Substitutions in a minibinder against ethanolamine utilization protein EutN

A binder at this site has to satisfy the backbone hydrogen-bonding groups along the edge of a β-strand while covering an adjacent surface where hydrophobic and charged side chains sit close together. The target is ethanolamine utilization protein EutN from a Cloacimonadota bacterium, and the binder has 93 residues. All structures and binding effects described here are computed predictions, with no measurements behind them.

Target sequence: MKLGRIEGTVVCTIKDERLLGLKLLIVHECDVHLKAINAYHVAADTVQAGPGDLVMFASGSSARQTELTQKKAIDCAIVAIVDSVNLIQ

Starting binder: DEIFAELDLFEDFEEVEVEEEEEGDGSGYVEITAKSDEEDDDELLLLMEELLTRLFNLFKNESLFERVSIRLRVIGRNGQILEMDGRFFFNRR

The predicted pose of the binder on its target:
Amino acid sequence: MKLGRIEGTVVCTIKDERLLGLKLLIVHECDVHLKAINAYHVAADTVQAGPGDLVMFASGSSARQTELTQKKAIDCAIVAIVDSVNLIQ
Amino acid sequence: DEIFAELDLFEDFEEVEVEEEEEGDGSGYVEITAKSDEEDDDELLLLMEELLTRLFNLFKNESLFERVSIRLRVIGRNGQILEMDGRFFFNRR
């Protein structure tokens, strides 16, 4: 799994049945320091994430492991919301 | 409780404490403190990410909870504490 920040939503006018019923979000992938890297993903929102949220997401066959994404044409799914990360020295 | 006894779950850590609760609405809460011999902050972040991945797969396979709130503390060799609060979701229709 990887980390990313939600930058926006995808508003679709397409009639493709494989995408109906999915909320799609744009995820800007982050490294372990929570710094954005040059990688973006379109992910299905199974967790009701919103813009600015830090999330964990899965890709490939792992993205199709949720009931909402099974047998759908989706490559990425959001699986967790990270509420905070703190380093205390 | 017994689901946390899996050998590979905590293989990269020296000491682990687990506390868990079941909420009245059927959701789960888990608090985990894991000590590591790692002294580098970047490596501690990688260990935390890996442990979170293992925990997600564990709850997905072994738990009936639709939602698990987690507090994870990873403690490094130099006494630094990396603390994460998050929510796993296992939505079904």

At the start, the binder's fourth strand pairs with the target strand from Ile81 to Ile88, and its second helix lies against the target's Met1, Val32, His33, Met56 and Val79. Each step makes substitutions in the running best and is compared with it.

The first step is D41P + D85N, and predicted affinity increases. On the binder's helix, Pro41 still rests against target Leu87 but gives up the aspartate's hydrogen bond to Gln89. On the strand, Asn85 keeps the backbone pairing with target Asp83 and Ser84, along with a further hydrogen bond to Ser84. No contact is added, so the benefit may come from removing negative charge, particularly near target Asp83. Both substitutions are carried forward.

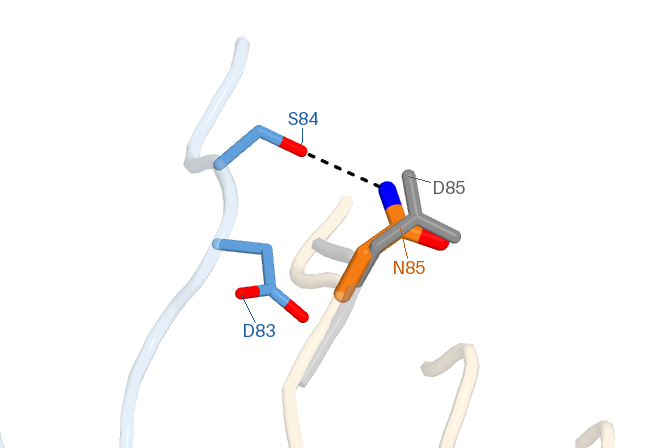
D85N beside target Asp83 and Ser84, with the old side chain in gray, the new one in orange and target residues in blue. The close-ups each come from a single predicted structure, whose polar contacts are dashed; the text counts only contacts that most of the models share.

With L45I + N85Y, computed binding goes down sharply. Binder Leu45 had touched target Val32 and Asn85 had bonded to Ser84, but the variant cannot be placed reliably on the target. Isoleucine's β-branch is less comfortable in a helix, and tyrosine is much bulkier than asparagine, so either could be responsible.

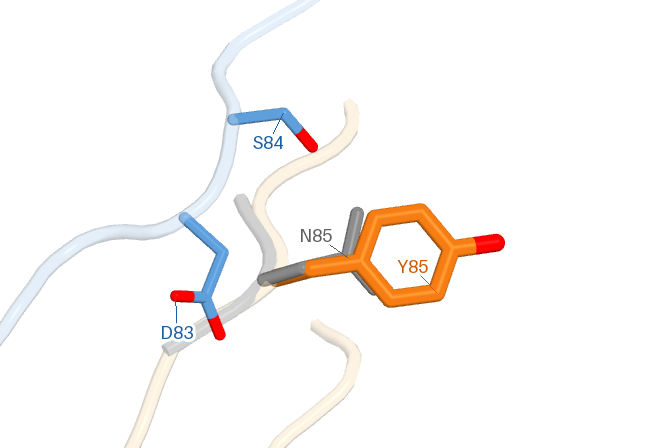
N85Y with target Asp83 and Ser84.

L45I + E49D is predicted to bind more weakly. Both positions are on the binder's helix, where Glu49 only grazes target Met1 and Leu3 at this stage. The modelled complex is again too uncertain to read contacts from, though both new residues are poorer helix formers than those they replace.

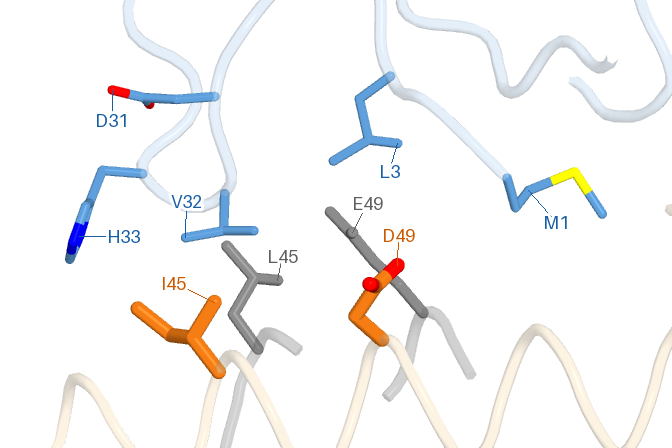
L45I + E49D near target Met1, Leu3, Asp31, Val32 and His33.

Next comes D42Q + F56W, for which predicted affinity increases greatly. Binder Gln42 trades the aspartate's hydrogen bond to target His33 for one to the backbone of Val32. Further along the helix, Phe56 had rested on target Val79, whereas the broader indole of Trp56 also reaches Met1 and Ser62. Binder Pro41, Leu45 and Glu49 pick up target Val32, Asp31 and Lys2, respectively, although Thr53 stops packing on Met1. The helix seems to sit more snugly, and the pair joins the running best.

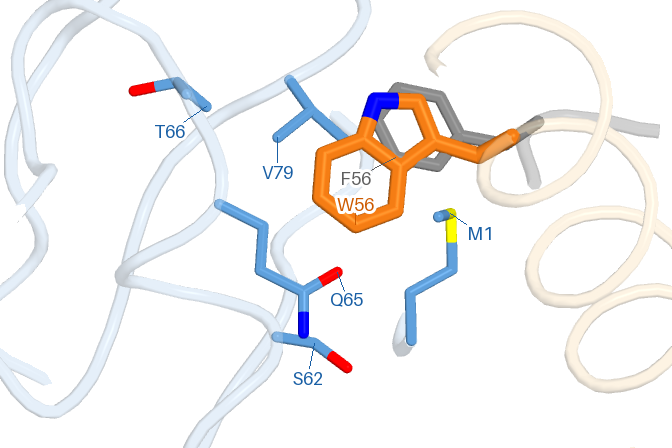
F56W among target Met1, Ser62, Gln65, Thr66 and Val79.

K60S + R87D leaves predicted affinity about the same. Binder Ser60 touches target Gln65 without the lysine's hydrogen bond. On the binder's strand, Asp87 keeps the backbone bond to target Ile81, but loses the arginine's packing there and replaces a salt bridge to Asp83 with a like-charge approach. The contacts would suggest a penalty and do not explain its absence. Neither substitution is kept.

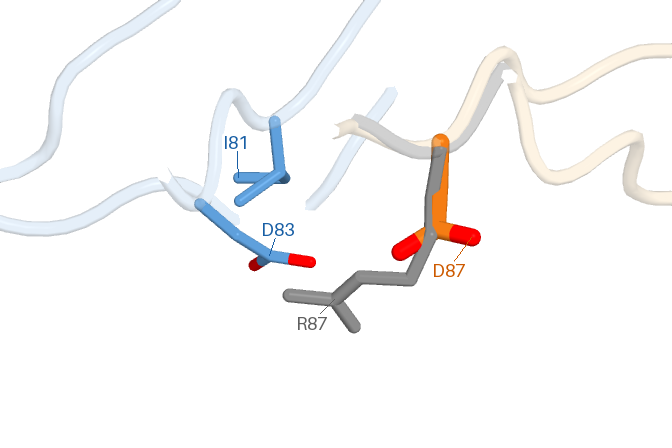
R87D next to target Ile81 and Asp83.

The combination P41D + W56Y is computed to be strongly unfavorable. Binder Asp41 retains target Leu87 but loses Val32, and Tyr56 covers Met1 and Val79 without reaching Ser62. The contacts that binder Gln42, Leu45 and Glu49 had just gained also disappear, while Thr53 returns to target Met1. This resembles the earlier seating of the helix, suggesting that the newer one depends on the large indole, the proline or both.

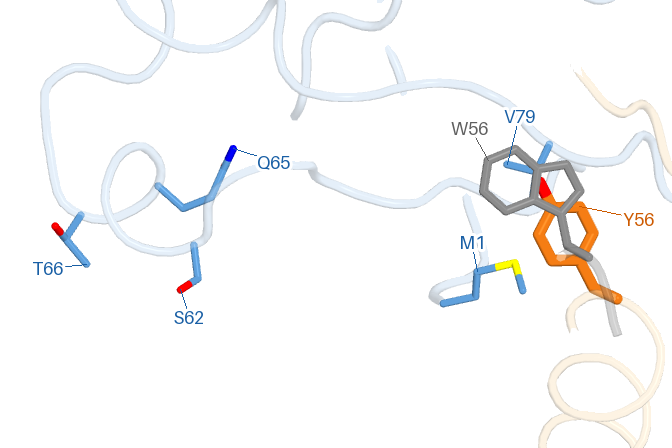
W56Y with target Met1, Ser62, Gln65, Thr66 and Val79.

For M84Y + G86N, predicted affinity decreases steeply. On the binder's strand, Met84 had packed against target Val82, and Gly86 had only skimmed Ile81 through Asp83. The variant has no dependable docked structure. A plausible inference is that a rigid phenol and a polar amide fit poorly against this hydrophobic face.

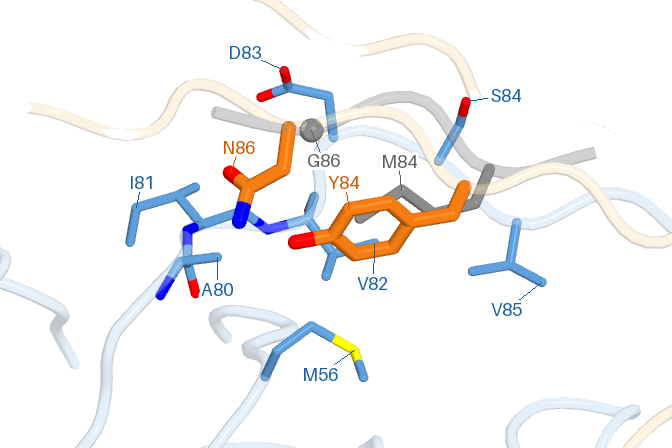
M84Y + G86N laid onto the earlier design's pose, near target Met56 and Ala80 through Val85.

Computed binding goes up with K60L + N91H. Binder Leu60 gives up the hydrogen bond to target Gln65 and only brushes that residue. In the loop after the binder's strand, Asn91 had no lasting contact, whereas His91 bonds to the backbone of target Thr46 and leans on Leu68. Binder Leu45 also gains target Leu3, and Arg93 packs against Glu67. A ring that can both pack and hydrogen bond is an attractive explanation, though it is not tested alone. Both substitutions are retained.

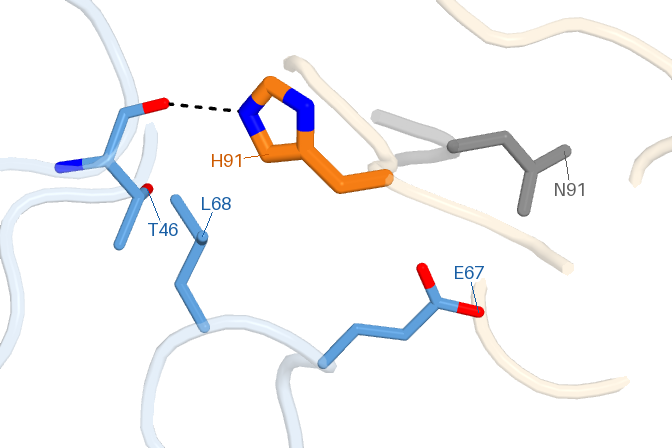
N91H beside target Thr46, Glu67 and Leu68.

T53E + G86V is predicted to bind more tightly. On the helix, binder Glu53 preserves the threonine's hydrogen bond to the backbone of target Met1, packs against that residue and reaches Ser62 with another hydrogen bond. Val86, a good strand former, puts a small hydrophobic group on target Val82 where glycine offered none. Binder Gln42 gains target Asp31, Met84 gains Met56, and Trp56 exchanges Thr66 for Ala58. This becomes the running best.

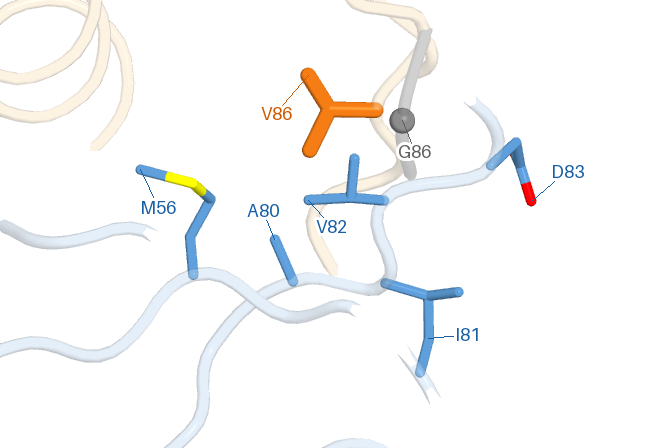
G86V facing target Met56, Ala80, Ile81, Val82 and Asp83.

After I3V + S36T, computed binding is essentially unchanged. These positions, in the binder's first helix and second strand, have no persistent target contact before or after, and the running best stands.

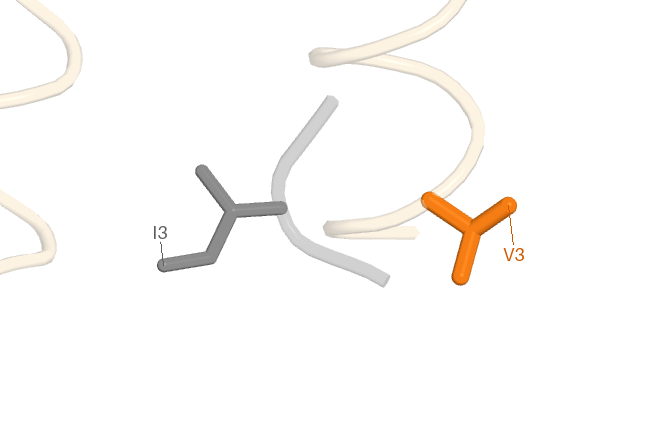
I3V, with the old binder laid onto the new pose and no target residue near enough to draw.

E53K + V86I makes predicted affinity decrease by a large margin. Binder Lys53 still touches target Met1 but loses the hydrogen bonds to its backbone and to Ser62. Ile86 actually touches more than valine did, adding target Met56 and Ala80, yet binder Pro41 and Gln42 lose their contacts around target Asp31 and Val32. Lysine cannot accept hydrogen bonds as glutamate does, and the larger isoleucine may push the helix out of place.

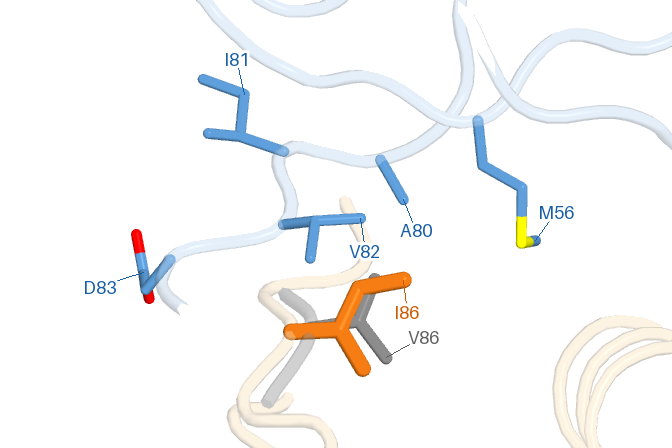
V86I against target Met56, Ala80, Ile81, Val82 and Asp83.

E6A + Q80T is computed to be roughly neutral and is not adopted. Binder position 6 is away from the interface, and at the start of the pairing strand Thr80 only skims target Gln89, on which the glutamine had packed. Binder Met84 and Val86 lose some hydrophobic contact, perhaps offset by a new hydrogen bond from Glu83 to target Asn86.

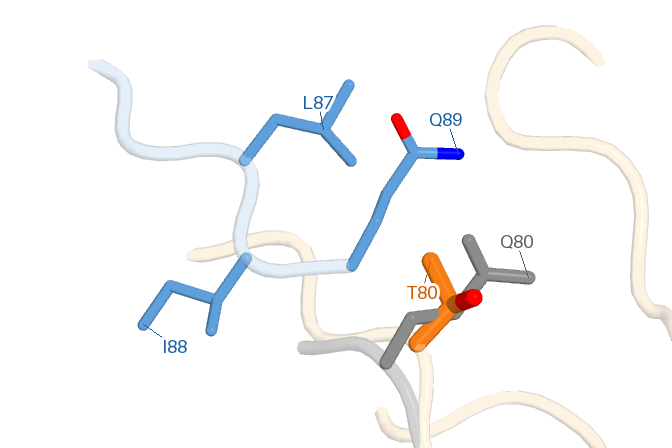
Q80T near target Leu87, Ile88 and Gln89.

Predicted affinity stays about level with A5E + L44R. Neither original residue has a steady target contact, binder Glu5 makes none, and Arg44 merely grazes target Leu87. With only small shifts along the strand, the running best is unchanged.

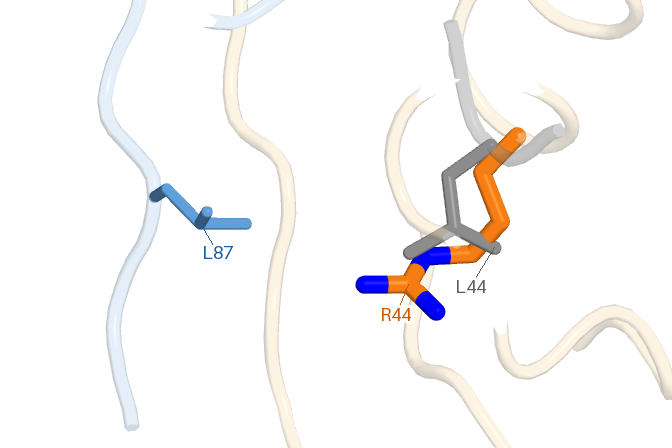
L44R near target Leu87.

E43D + F89P is predicted to bind about as tightly as the running best, which stays. Binder position 43 does not engage the target. Pro89 keeps target Val47 but loses the phenylalanine's packing on Ile81 and, lacking an amide hydrogen, its backbone bond to Val79. Binder His91 also lets go of target Thr46. The contacts do not explain why these losses are tolerated.

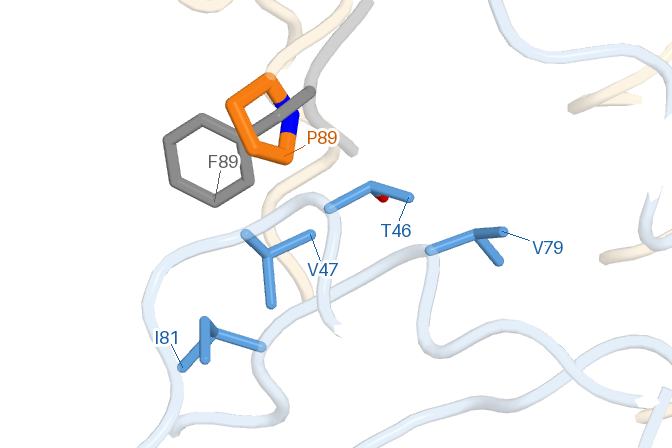
F89P with target Thr46, Val47, Val79 and Ile81.

With E49K + F89W, computed binding goes down a long way. By now binder Glu49 forms a salt bridge with target Lys2 and a hydrogen bond to the backbone of Leu3. Lys49 loses both, turning instead to the Met1 backbone and Val32, while binder Pro41 loses target Val32 and Leu87. Since Trp89 keeps the phenylalanine's contacts, the charge reversal beside target Lys2 is the likelier cause.

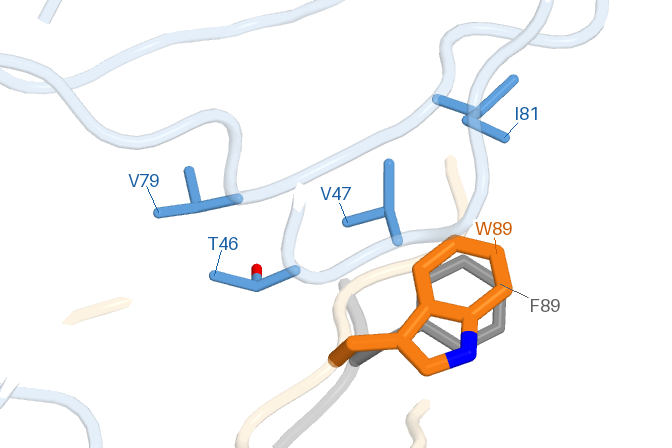
F89W among target Thr46, Val47, Val79 and Ile81.

The pair E49M + N85Q is computed to be unfavorable. Binder Met49 packs broadly on target Met1, Lys2, Leu3 and Met56 but cannot make the glutamate's polar bonds. The longer Gln85 keeps the strand pairing and loses the extra hydrogen bond to target Ser84. Binder Pro41 and Gln42 again lose contacts around target Asp31 and Val32. Added hydrophobic contact apparently does not repay these losses.

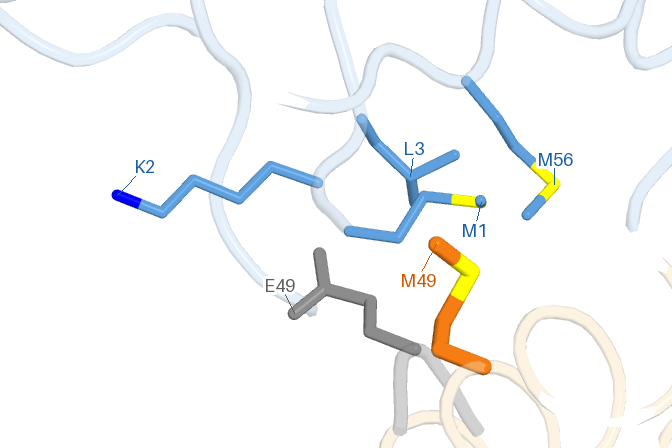
E49M beside target Met1, Lys2, Leu3 and Met56.

L46M + F88L makes little difference to predicted affinity and is not kept. Binder Leu46 had hardly touched target Lys2, and Met46 has no steady contact. On the strand, Phe88 had covered target Met1, Val79 and Ala80, while Leu88 only brushes the latter two. That ring seems less important than its contacts suggest.

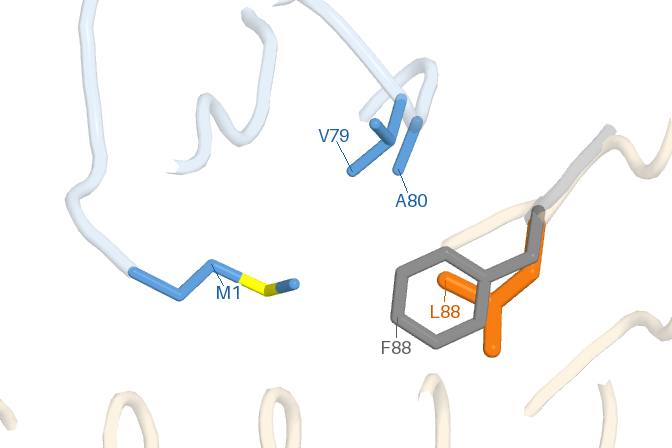
F88L near target Met1, Val79 and Ala80.

Computed binding holds steady with I81T + E83L, so the running best remains. Binder Thr81 and Leu83 preserve the backbone bonds to target Ile88 and Asn86, and Leu83 adds packing on Ile88. These positions probably work mainly through their backbones.

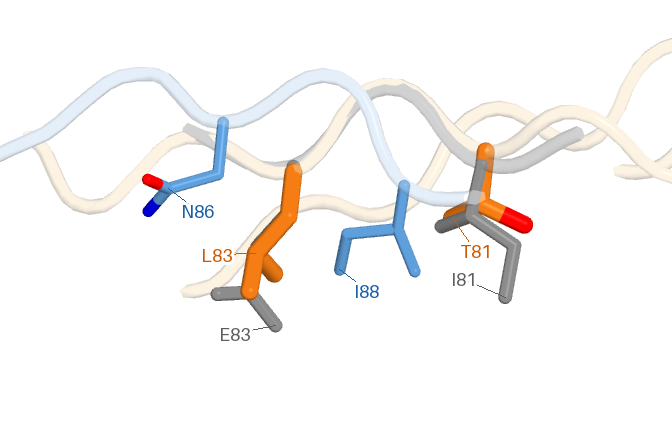
E83L and I81T opposite target Asn86 and Ile88.

L45I + M84L is predicted to bind much more weakly. Binder Leu45 had spanned target Leu3, Asp31 and Val32, but Ile45 keeps only Val32. Likewise, Leu84 retains only target Val85, where the flexible methionine also reached Met56 and Val82. Binder Pro41 loses its packing too. Both substitutions preserve hydrophobicity, so shape is the probable problem. Every variant containing L45I fares worse, although it never appears alone.

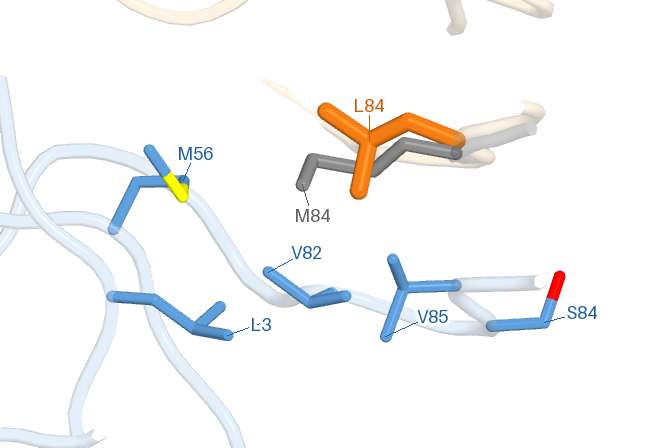
M84L among target Leu3, Met56, Val82, Ser84 and Val85.

The best design overall is the one reached with T53E + G86V. It carries D41P + D42Q + T53E + F56W + K60L + D85N + G86V + N91H, has a confidently modelled interface, and is predicted to bind much more tightly than the starting binder.

Final binder: DEIFAELDLFEDFEEVEVEEEEEGDGSGYVEITAKSDEEDPQELLLLMEELLERLWNLFLNESLFERVSIRLRVIGRNGQILEMNVRFFFHRR

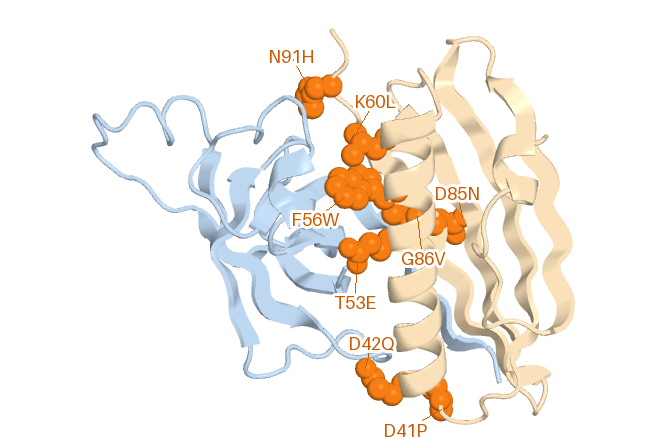
The whole final complex, with the target in pale blue, the binder in pale orange and side chains that differ from the start as orange spheres.

The predictions favor a binder that pairs a strand with the target's edge and seats a helix closely beside it, although paired substitutions leave each residue's share uncertain. On the binder's helix, they favor Pro41 and a neutral, hydrogen-bonding Gln42 near target Val32, with Leu45 reaching Leu3. Position 49 does best as a long acidic residue facing target Lys2, position 53 as a glutamate bonding to Met1 and Ser62, and position 56 as a large indole across Met1, Ala58, Ser62 and Val79.

On the binder's strand, they favor flexible Met84 and compact Val86 against target Val82, with a short amide at 85 for Ser84. His91 extends the interface to target Thr46 and Leu68. Binder positions 80, 81, 83 and 87 to 89 appear more forgiving. The substitutions to avoid, going by the variants with weaker predicted binding, are aspartate at 41, isoleucine at 45, lysine at 49 or 53, aspartate or methionine at 49, tyrosine at 56, tyrosine or leucine at 84, longer side chains at 85, and asparagine or isoleucine at 86.